Engineer: The target is a bacterial 3-beta hydroxysteroid dehydrogenase: MAAGRESVETDPADTGSLAHFRIPGERACLSFAEHGVRASVVRLAPTVHGPGDIGFVPMMVQAARTAGFSGYVGDGVNRWPAVHRADAAVLFRLALEHAPTGSALHGVAENLTLKSIAEKIAEKLALPVRSLGPEEAVAHFGSPFFATAYATDAPASGRLTRDLLDWSPRHPTLLQDLDEGDYFDAPTGATADRWA

The starting nanobody, numbered sequentially, is: QVQLVQSGGGLVQAGGSLRLSCAASVRVDSFNTTGWYRQAPGKQRELVADISRGGRINYADSGKGRFTISRDNAKNTVYLQMNRLKPEDTAVYYCHAIIFLTDWVIAWGQGTQVTVSS

The predicted pose of the binder on its target:
Amino acid sequence: MAAGRESVETDPADTGSLAHFRIPGERACLSFAEHGVRASVVRLAPTVHGPGDIGFVPMMVQAARTAGFSGYVGDGVNRWPAVHRADAAVLFRLALEHAPTGSALHGVAENLTLKSIAEKIAEKLALPVRSLGPEEAVAHFGSPFFATAYATDAPASGRLTRDLLDWSPRHPTLLQDLDEGDYFDAPTGATADRWA
Amino acid sequence: QVQLVQSGGGLVQAGGSLRLSCAASVRVDSFNTTGWYRQAPGKQRELVADISRGGRINYADSGKGRFTISRDNAKNTVYLQMNRLKPEDTAVYYCHAIIFLTDWVIAWGQGTQVTVSS
């Protein structure tokens, strides 16, 4: 199935694409637009990348090293939002300085297909790329949770947030970080835990 | 669900002191960042002071040396002690907090007026 539309800041939080990565059970807080609560919400991309990243992309790199190939699920056209951590930090400062009460903000700089991420990892590790079926994805990524996450199409737009706050992501893209960052540096063990 | 309720503002003569309080509906030690902004008429909102979850404190130059931010986990409250107040400190003061629940939430108090007369 082709990917759905990009979620936008005005979508209800529990129906937008970024909701796929939230823990159920705190939905009462989603009514922040009601006048009894003076709050804004920042919905960050699932991929917040940059130096020392210990998130989903480094896990893909490790899975590729272990398996000897870089995997993606199905046809890999499912899309993930991404934002550089330094751009996300600027967004929080701009939100504190300028965001109106009741704003919903998207910390999203770009959307990438999981296949394009897997292909870059394969290139950097000199490994083949492989499409995975559902059972293969569980084995490759280590659990049904991660297999489902890497199979999810979750595109999101940051356009309204950029317009509202004059927020302009300017740090490297995810693919540039994979080319030039520390994602493939030799791990030192203790250093690998510094983000937890 | 995050609510911040402020108290402690008012009118004071120059040179005086005020203590602003911000009571939270969730634990103050769970905030990633909490602190105070102020907004004078015709001006942009500006940082006064903040404190991180790990306890690192940052003061804006305008109040450095005169203002002290603190948090009291037992009372679930963040304070701004303001000493040697100047007419230039006249503004509406807003506490804020940043916390992760299901998403990142930036919450604000209702604002309290501080007026410093000469």

Analyst: All structures and binding effects here are computed estimates that experiments would have to confirm.

Engineer: The first round makes D103Y and A107V in the binder's CDR3. D103 forms a salt bridge with target R22 and touches V41 and R43, while A107 grazes target R38 and A39. Is this an improvement?

Analyst: Yes, a predicted improvement, and both changes carry forward. Y103 gives up the salt bridge but hydrogen-bonds to the target backbone at A13, L18 and A19, and rests against L18, R22, E26, V41 and R43. V107 still only grazes. Tyrosine's reach and hydroxyl may explain the gain, though neither change is isolated.

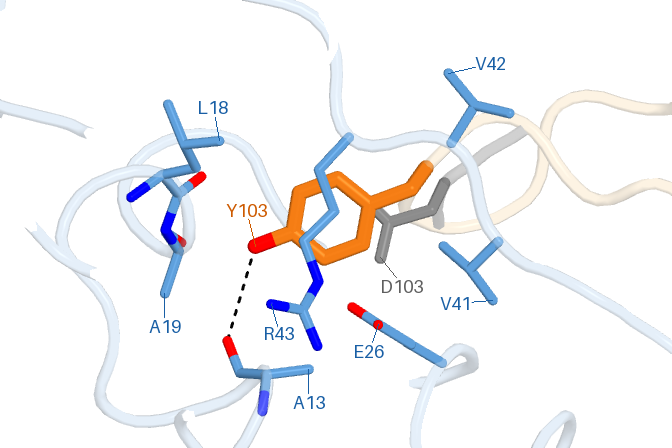
D103Y near target A13, L18, A19 and R43, with the old side chain gray, the new one orange and the target's residues blue. These views use one predicted model apiece and draw its polar contacts as dashes; the text counts only contacts that most of the models share.

Engineer: Next come Y103G, removing that anchored ring, and V107A, at the edge of target R38 and A39. How does this rank against the best design so far?

Analyst: The existing design is predicted to bind far more strongly, and the variant has no reliable placement. Losing the tyrosine side chain is the likelier cause.

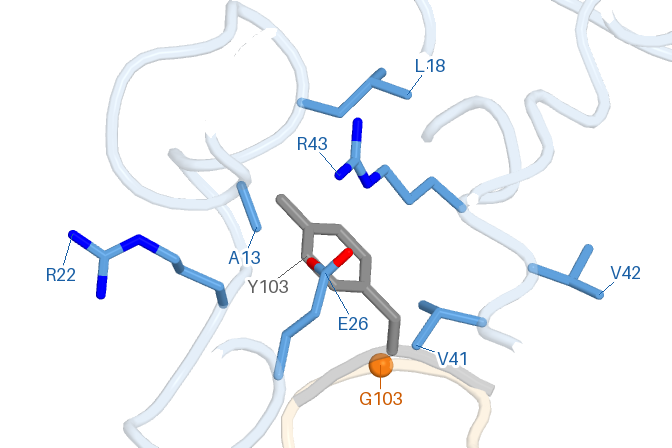
Y103G overlaid on the earlier pose, near target L18, R22 and V41.

Engineer: Binder H96 touches target L96, and binder V105 touches target C29. Would you expect H96I with V105W to help?

Analyst: Yes, it should help, and both are kept. I96 stays against target L96, a nonpolar match. W105 spreads across target A33, E34, A39, S40 and V41, so its broad ring plausibly covers surface that valine cannot reach. The credit is shared.

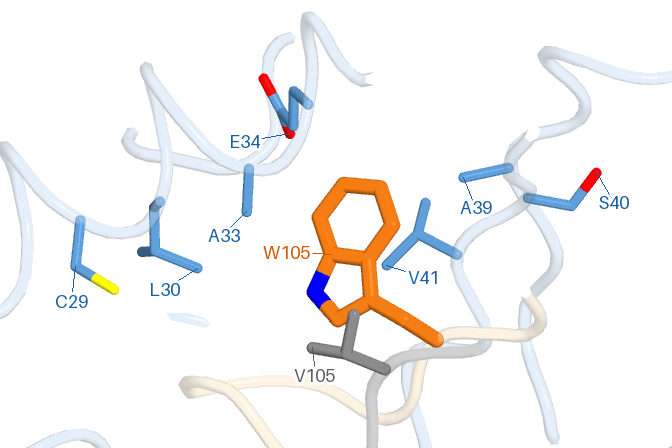
V105W near target A33, E34, A39 and V41.

Engineer: Y103 now hydrogen-bonds to the backbone of target A13 and A19. Does Y103F weaken the interaction?

Analyst: Yes, the predicted weakening is large. The binder shifts, and F103 lands among target R43, L44, P46 and P81. Only the hydroxyl is removed, which suggests that its hydrogen bonds hold the loop in place.

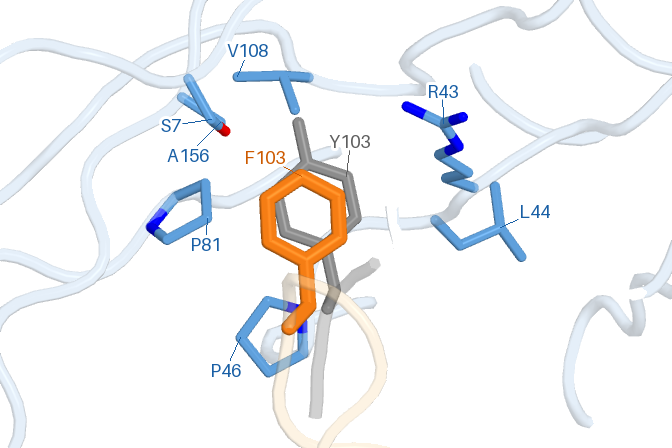
Y103F with the old binder overlaid on the new pose, near target R43, L44 and P46.

Engineer: Binder T102 makes a backbone hydrogen bond to target R22 and touches E26 and L30. W105 covers the target patch from A33 to V41. Gain, loss or no change from T102N with W105L?

Analyst: A predicted loss. N102 has no lasting contact, L105 reaches only target F32 and A39, and Y103 loses its hydrogen bonds. Either change could be unsettling the loop.

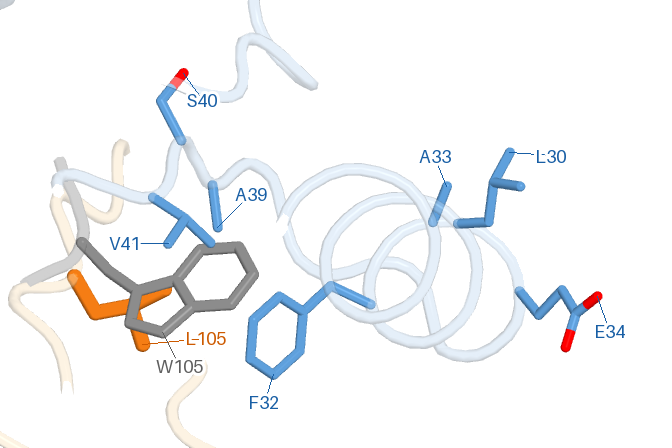
W105L near target F32, A33 and A39.

Engineer: N32 in CDR1 has no stable target contact, while Y103 bonds to target A13 and A19. True or false: N32Y with Y103P makes a weaker binder.

Analyst: True, far weaker in the prediction, with no dependable pose. Proline lacks the hydroxyl and constrains the backbone, so it is the likelier culprit.

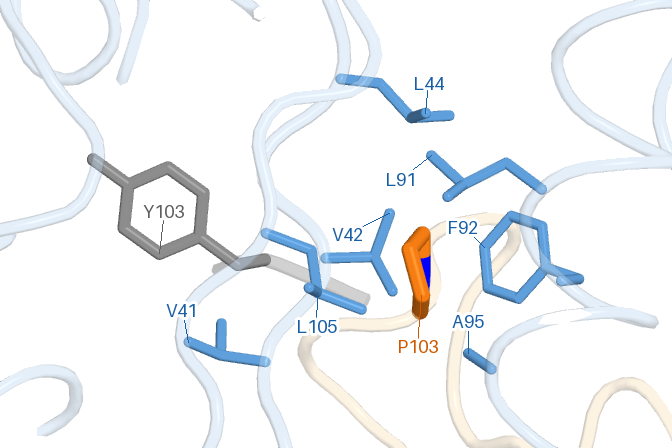
Y103P overlaid on the earlier pose, near target V41, L44 and F92.

Engineer: W105D replaces the ring lying against target A33, E34, A39, S40 and V41. Is that an improvement?

Analyst: No, it is a large predicted step backward, and the binder finds no clear placement. A short, charged side chain probably suits this largely nonpolar patch poorly, especially beside the target's acidic E34.

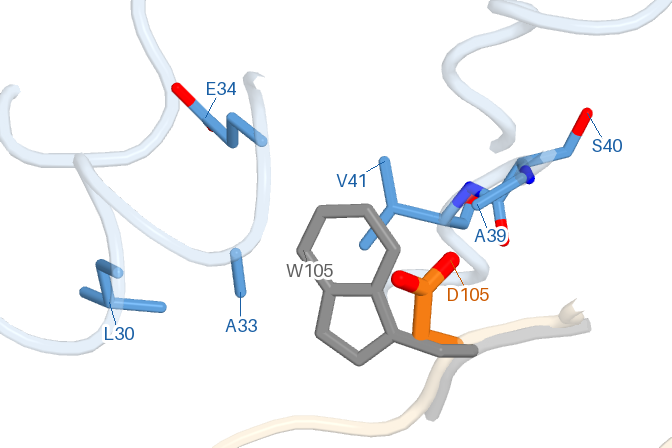
W105D overlaid on the earlier pose, near target A33, E34 and V41.

Engineer: Neither T33 in CDR1 nor L101 in CDR3 keeps steady contact with the target. How does T33F with L101I rank?

Analyst: The best design so far is predicted to be much stronger. The variant docks differently, with F33 against target F145 and F146 and I101 still unengaged. The new aromatic may favor a competing site, but the contacts don't settle the cause.

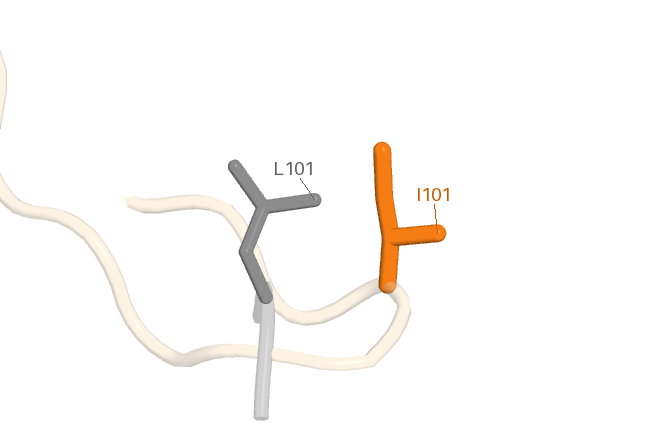
L101I with the old binder overlaid on the new pose, and no target residue close enough to draw.

Engineer: Binder W104 pairs backbones with target V42 and touches L44 and F92, and Y103 bonds to target A13 and A19. Would you expect Y103I with W104L to help?

Analyst: No, it should greatly hinder engagement, and no convincing pose emerges. Both rings and the hydroxyl go together, so W104's own importance remains uncertain.

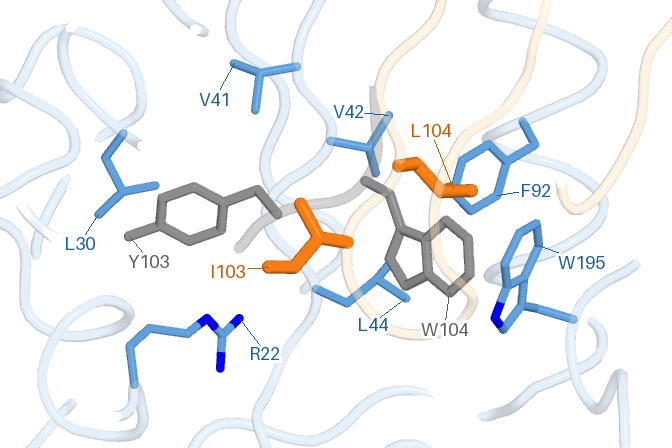
Y103I and W104L overlaid on the earlier pose, near target R22, V42, L44 and F92.

Engineer: Back at the target's A33 to V41 patch, does W105I weaken the interaction?

Analyst: Yes, it is predicted to weaken. I105 touches only target F32, and binder I98 replaces I96 against target L96. Being nonpolar seems insufficient at 105 without tryptophan's breadth.

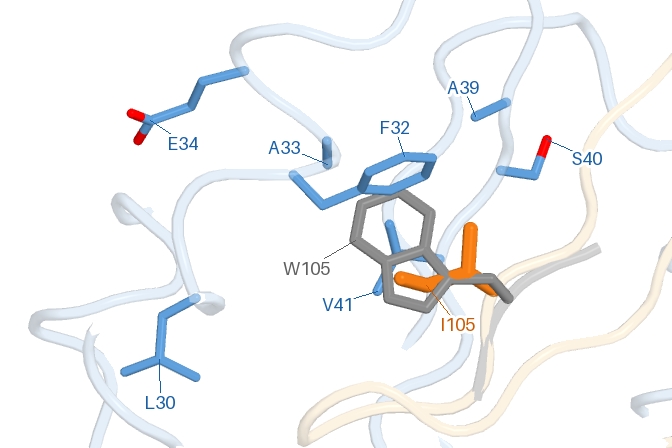
W105I near target F32, A33 and A39.

Engineer: Binder I98 sits against target F92, and V107 skims target R38 and A39. Gain, loss or no change from I98M with V107A?

Analyst: A computed loss. M98 reaches target F92 and L96, and A107 still skims, but binder I96, T102 and W105 each give up some contact. The longer methionine may disturb the fit, though V107A could contribute.

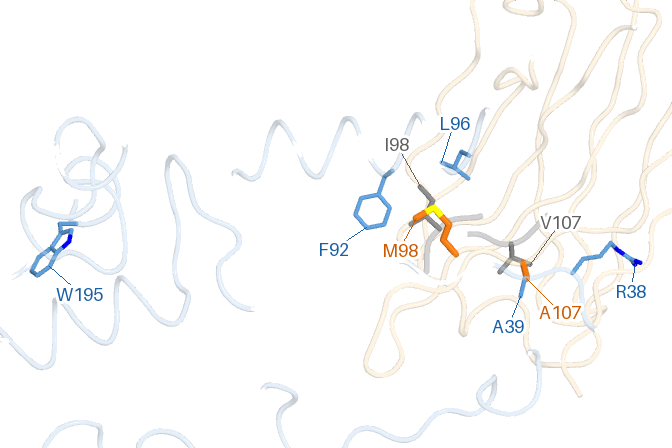
I98M and V107A near target R38, A39, F92 and L96.

Engineer: T102 touches target R22, E26 and L30, with a backbone hydrogen bond to R22. True or false: T102A makes a weaker binder.

Analyst: False, it is predicted to bind more strongly, and it is kept. A102 retains the hydrogen bond, which needs no side chain, and still touches target E26 and L30. A smaller residue may sit more easily here, but the contacts show no clear reason for the gain.

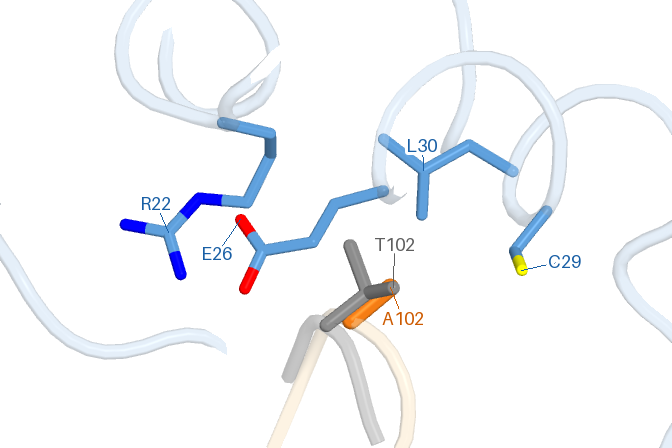
T102A near target R22, E26 and L30.

Engineer: Binder I96 meets target L96, and Y103 still bonds to target A13 and A19. Is I96Y with Y103F an improvement?

Analyst: No, it is predicted to be far worse, with no trustworthy pose. Y103F alone was already very damaging, so this says little about tyrosine at 96.

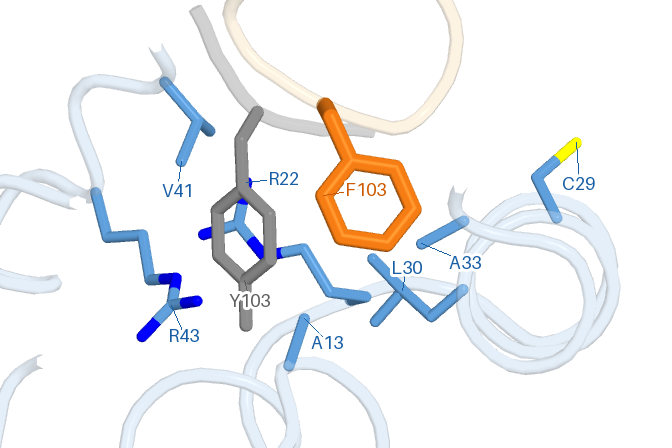
Y103F overlaid on the earlier pose, near target A13, L30 and R43.

Engineer: Binder I98 contacts target F92, and binder F100 contacts target E26. How does I98Y with F100Q rank?

Analyst: Far below the best design so far in predicted binding. Y98 reaches target F92 and L96, while Q100 only brushes F92. Binder I96 loses target L96, and A102 loses its bond to R22. Extra bulk at 98 or the missing ring at 100 could be displacing the loop.

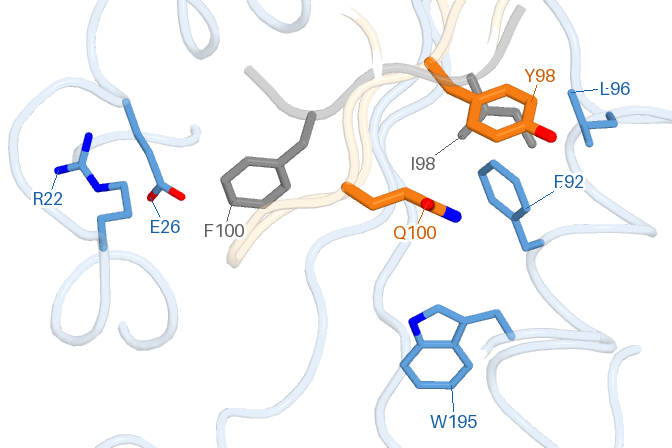
I98Y and F100Q near target R22, E26, F92 and L96.

Engineer: F100 lies against target E26, and W105 against target E34, S40 and V41. Would you expect F100Y with W105K to help?

Analyst: No, it should hinder engagement severely, and the binder has no settled placement. Lysine might pair with target E34 in principle, but it lacks the broad ring. That fits the other replacements of W105, although F100Y may contribute.

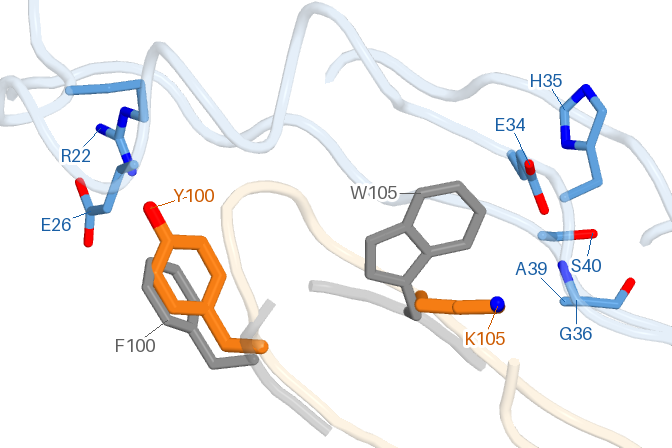
W105K and F100Y overlaid on the earlier pose, near target E26, E34 and S40.

Engineer: Y103 bonds to target A13 and A19 and touches L18, L30, V41 and R43. Does Y103R weaken the interaction?

Analyst: Yes, greatly, according to the prediction. R103 touches only target V41, and binder A102 loses target E26 and L30. Arginine can donate hydrogen bonds, but apparently cannot reproduce the rigid ring and its well-placed hydroxyl.

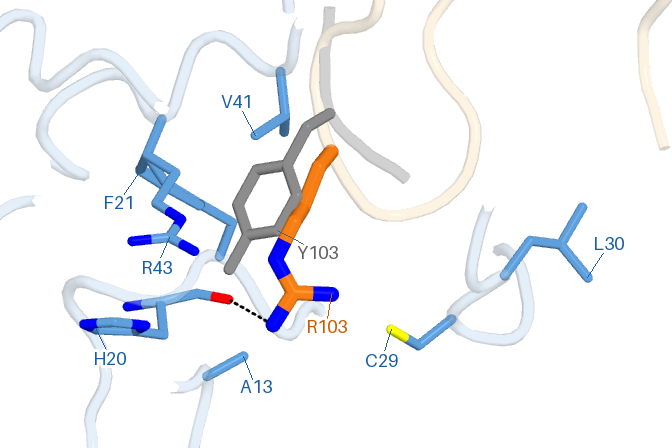
Y103R near target A13, L30, V41 and R43.

Engineer: Which design is best overall?

Analyst: The one carrying H96I, T102A, D103Y, V105W and A107V. It has a confidently modelled interface and is predicted to bind far better than the start: QVQLVQSGGGLVQAGGSLRLSCAASVRVDSFNTTGWYRQAPGKQRELVADISRGGRINYADSGKGRFTISRDNAKNTVYLQMNRLKPEDTAVYYCIAIIFLAYWWIVWGQGTQVTVSS

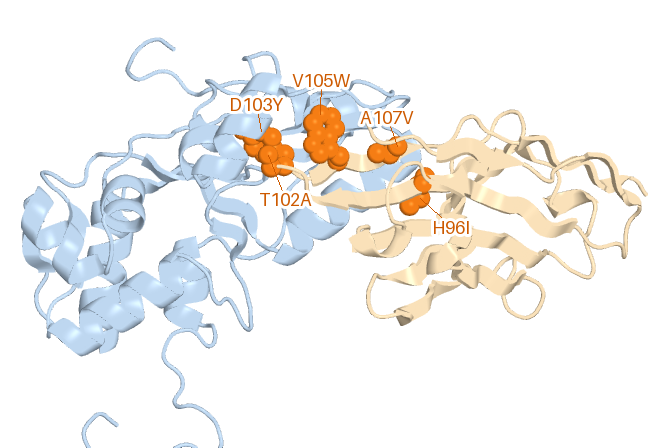
The final complex, with the target pale blue, the binder pale orange and the changed side chains as orange spheres.

Engineer: What does this target want from a binder?

Analyst: The predictions favor a CDR3 that pairs backbones with the target, through W104, I106 and the adjoining framework W108 to target V42, S40 and R38. Binder Y37, Q44 and R45 add framework contacts around target L96 to A99.

The clearest side-chain preferences are tyrosine at 103, bonding to the backbone of target A13 and A19, and tryptophan at 105, covering target E34, S40 and V41. Alanine is favored over threonine at 102. With less direct evidence, the predictions support isoleucines at 96 and 98 against target L96 and F92, along with keeping F100 and W104. They argue against losing the hydroxyl at 103, against smaller or charged residues at 105 and, tentatively, against larger ones at 98.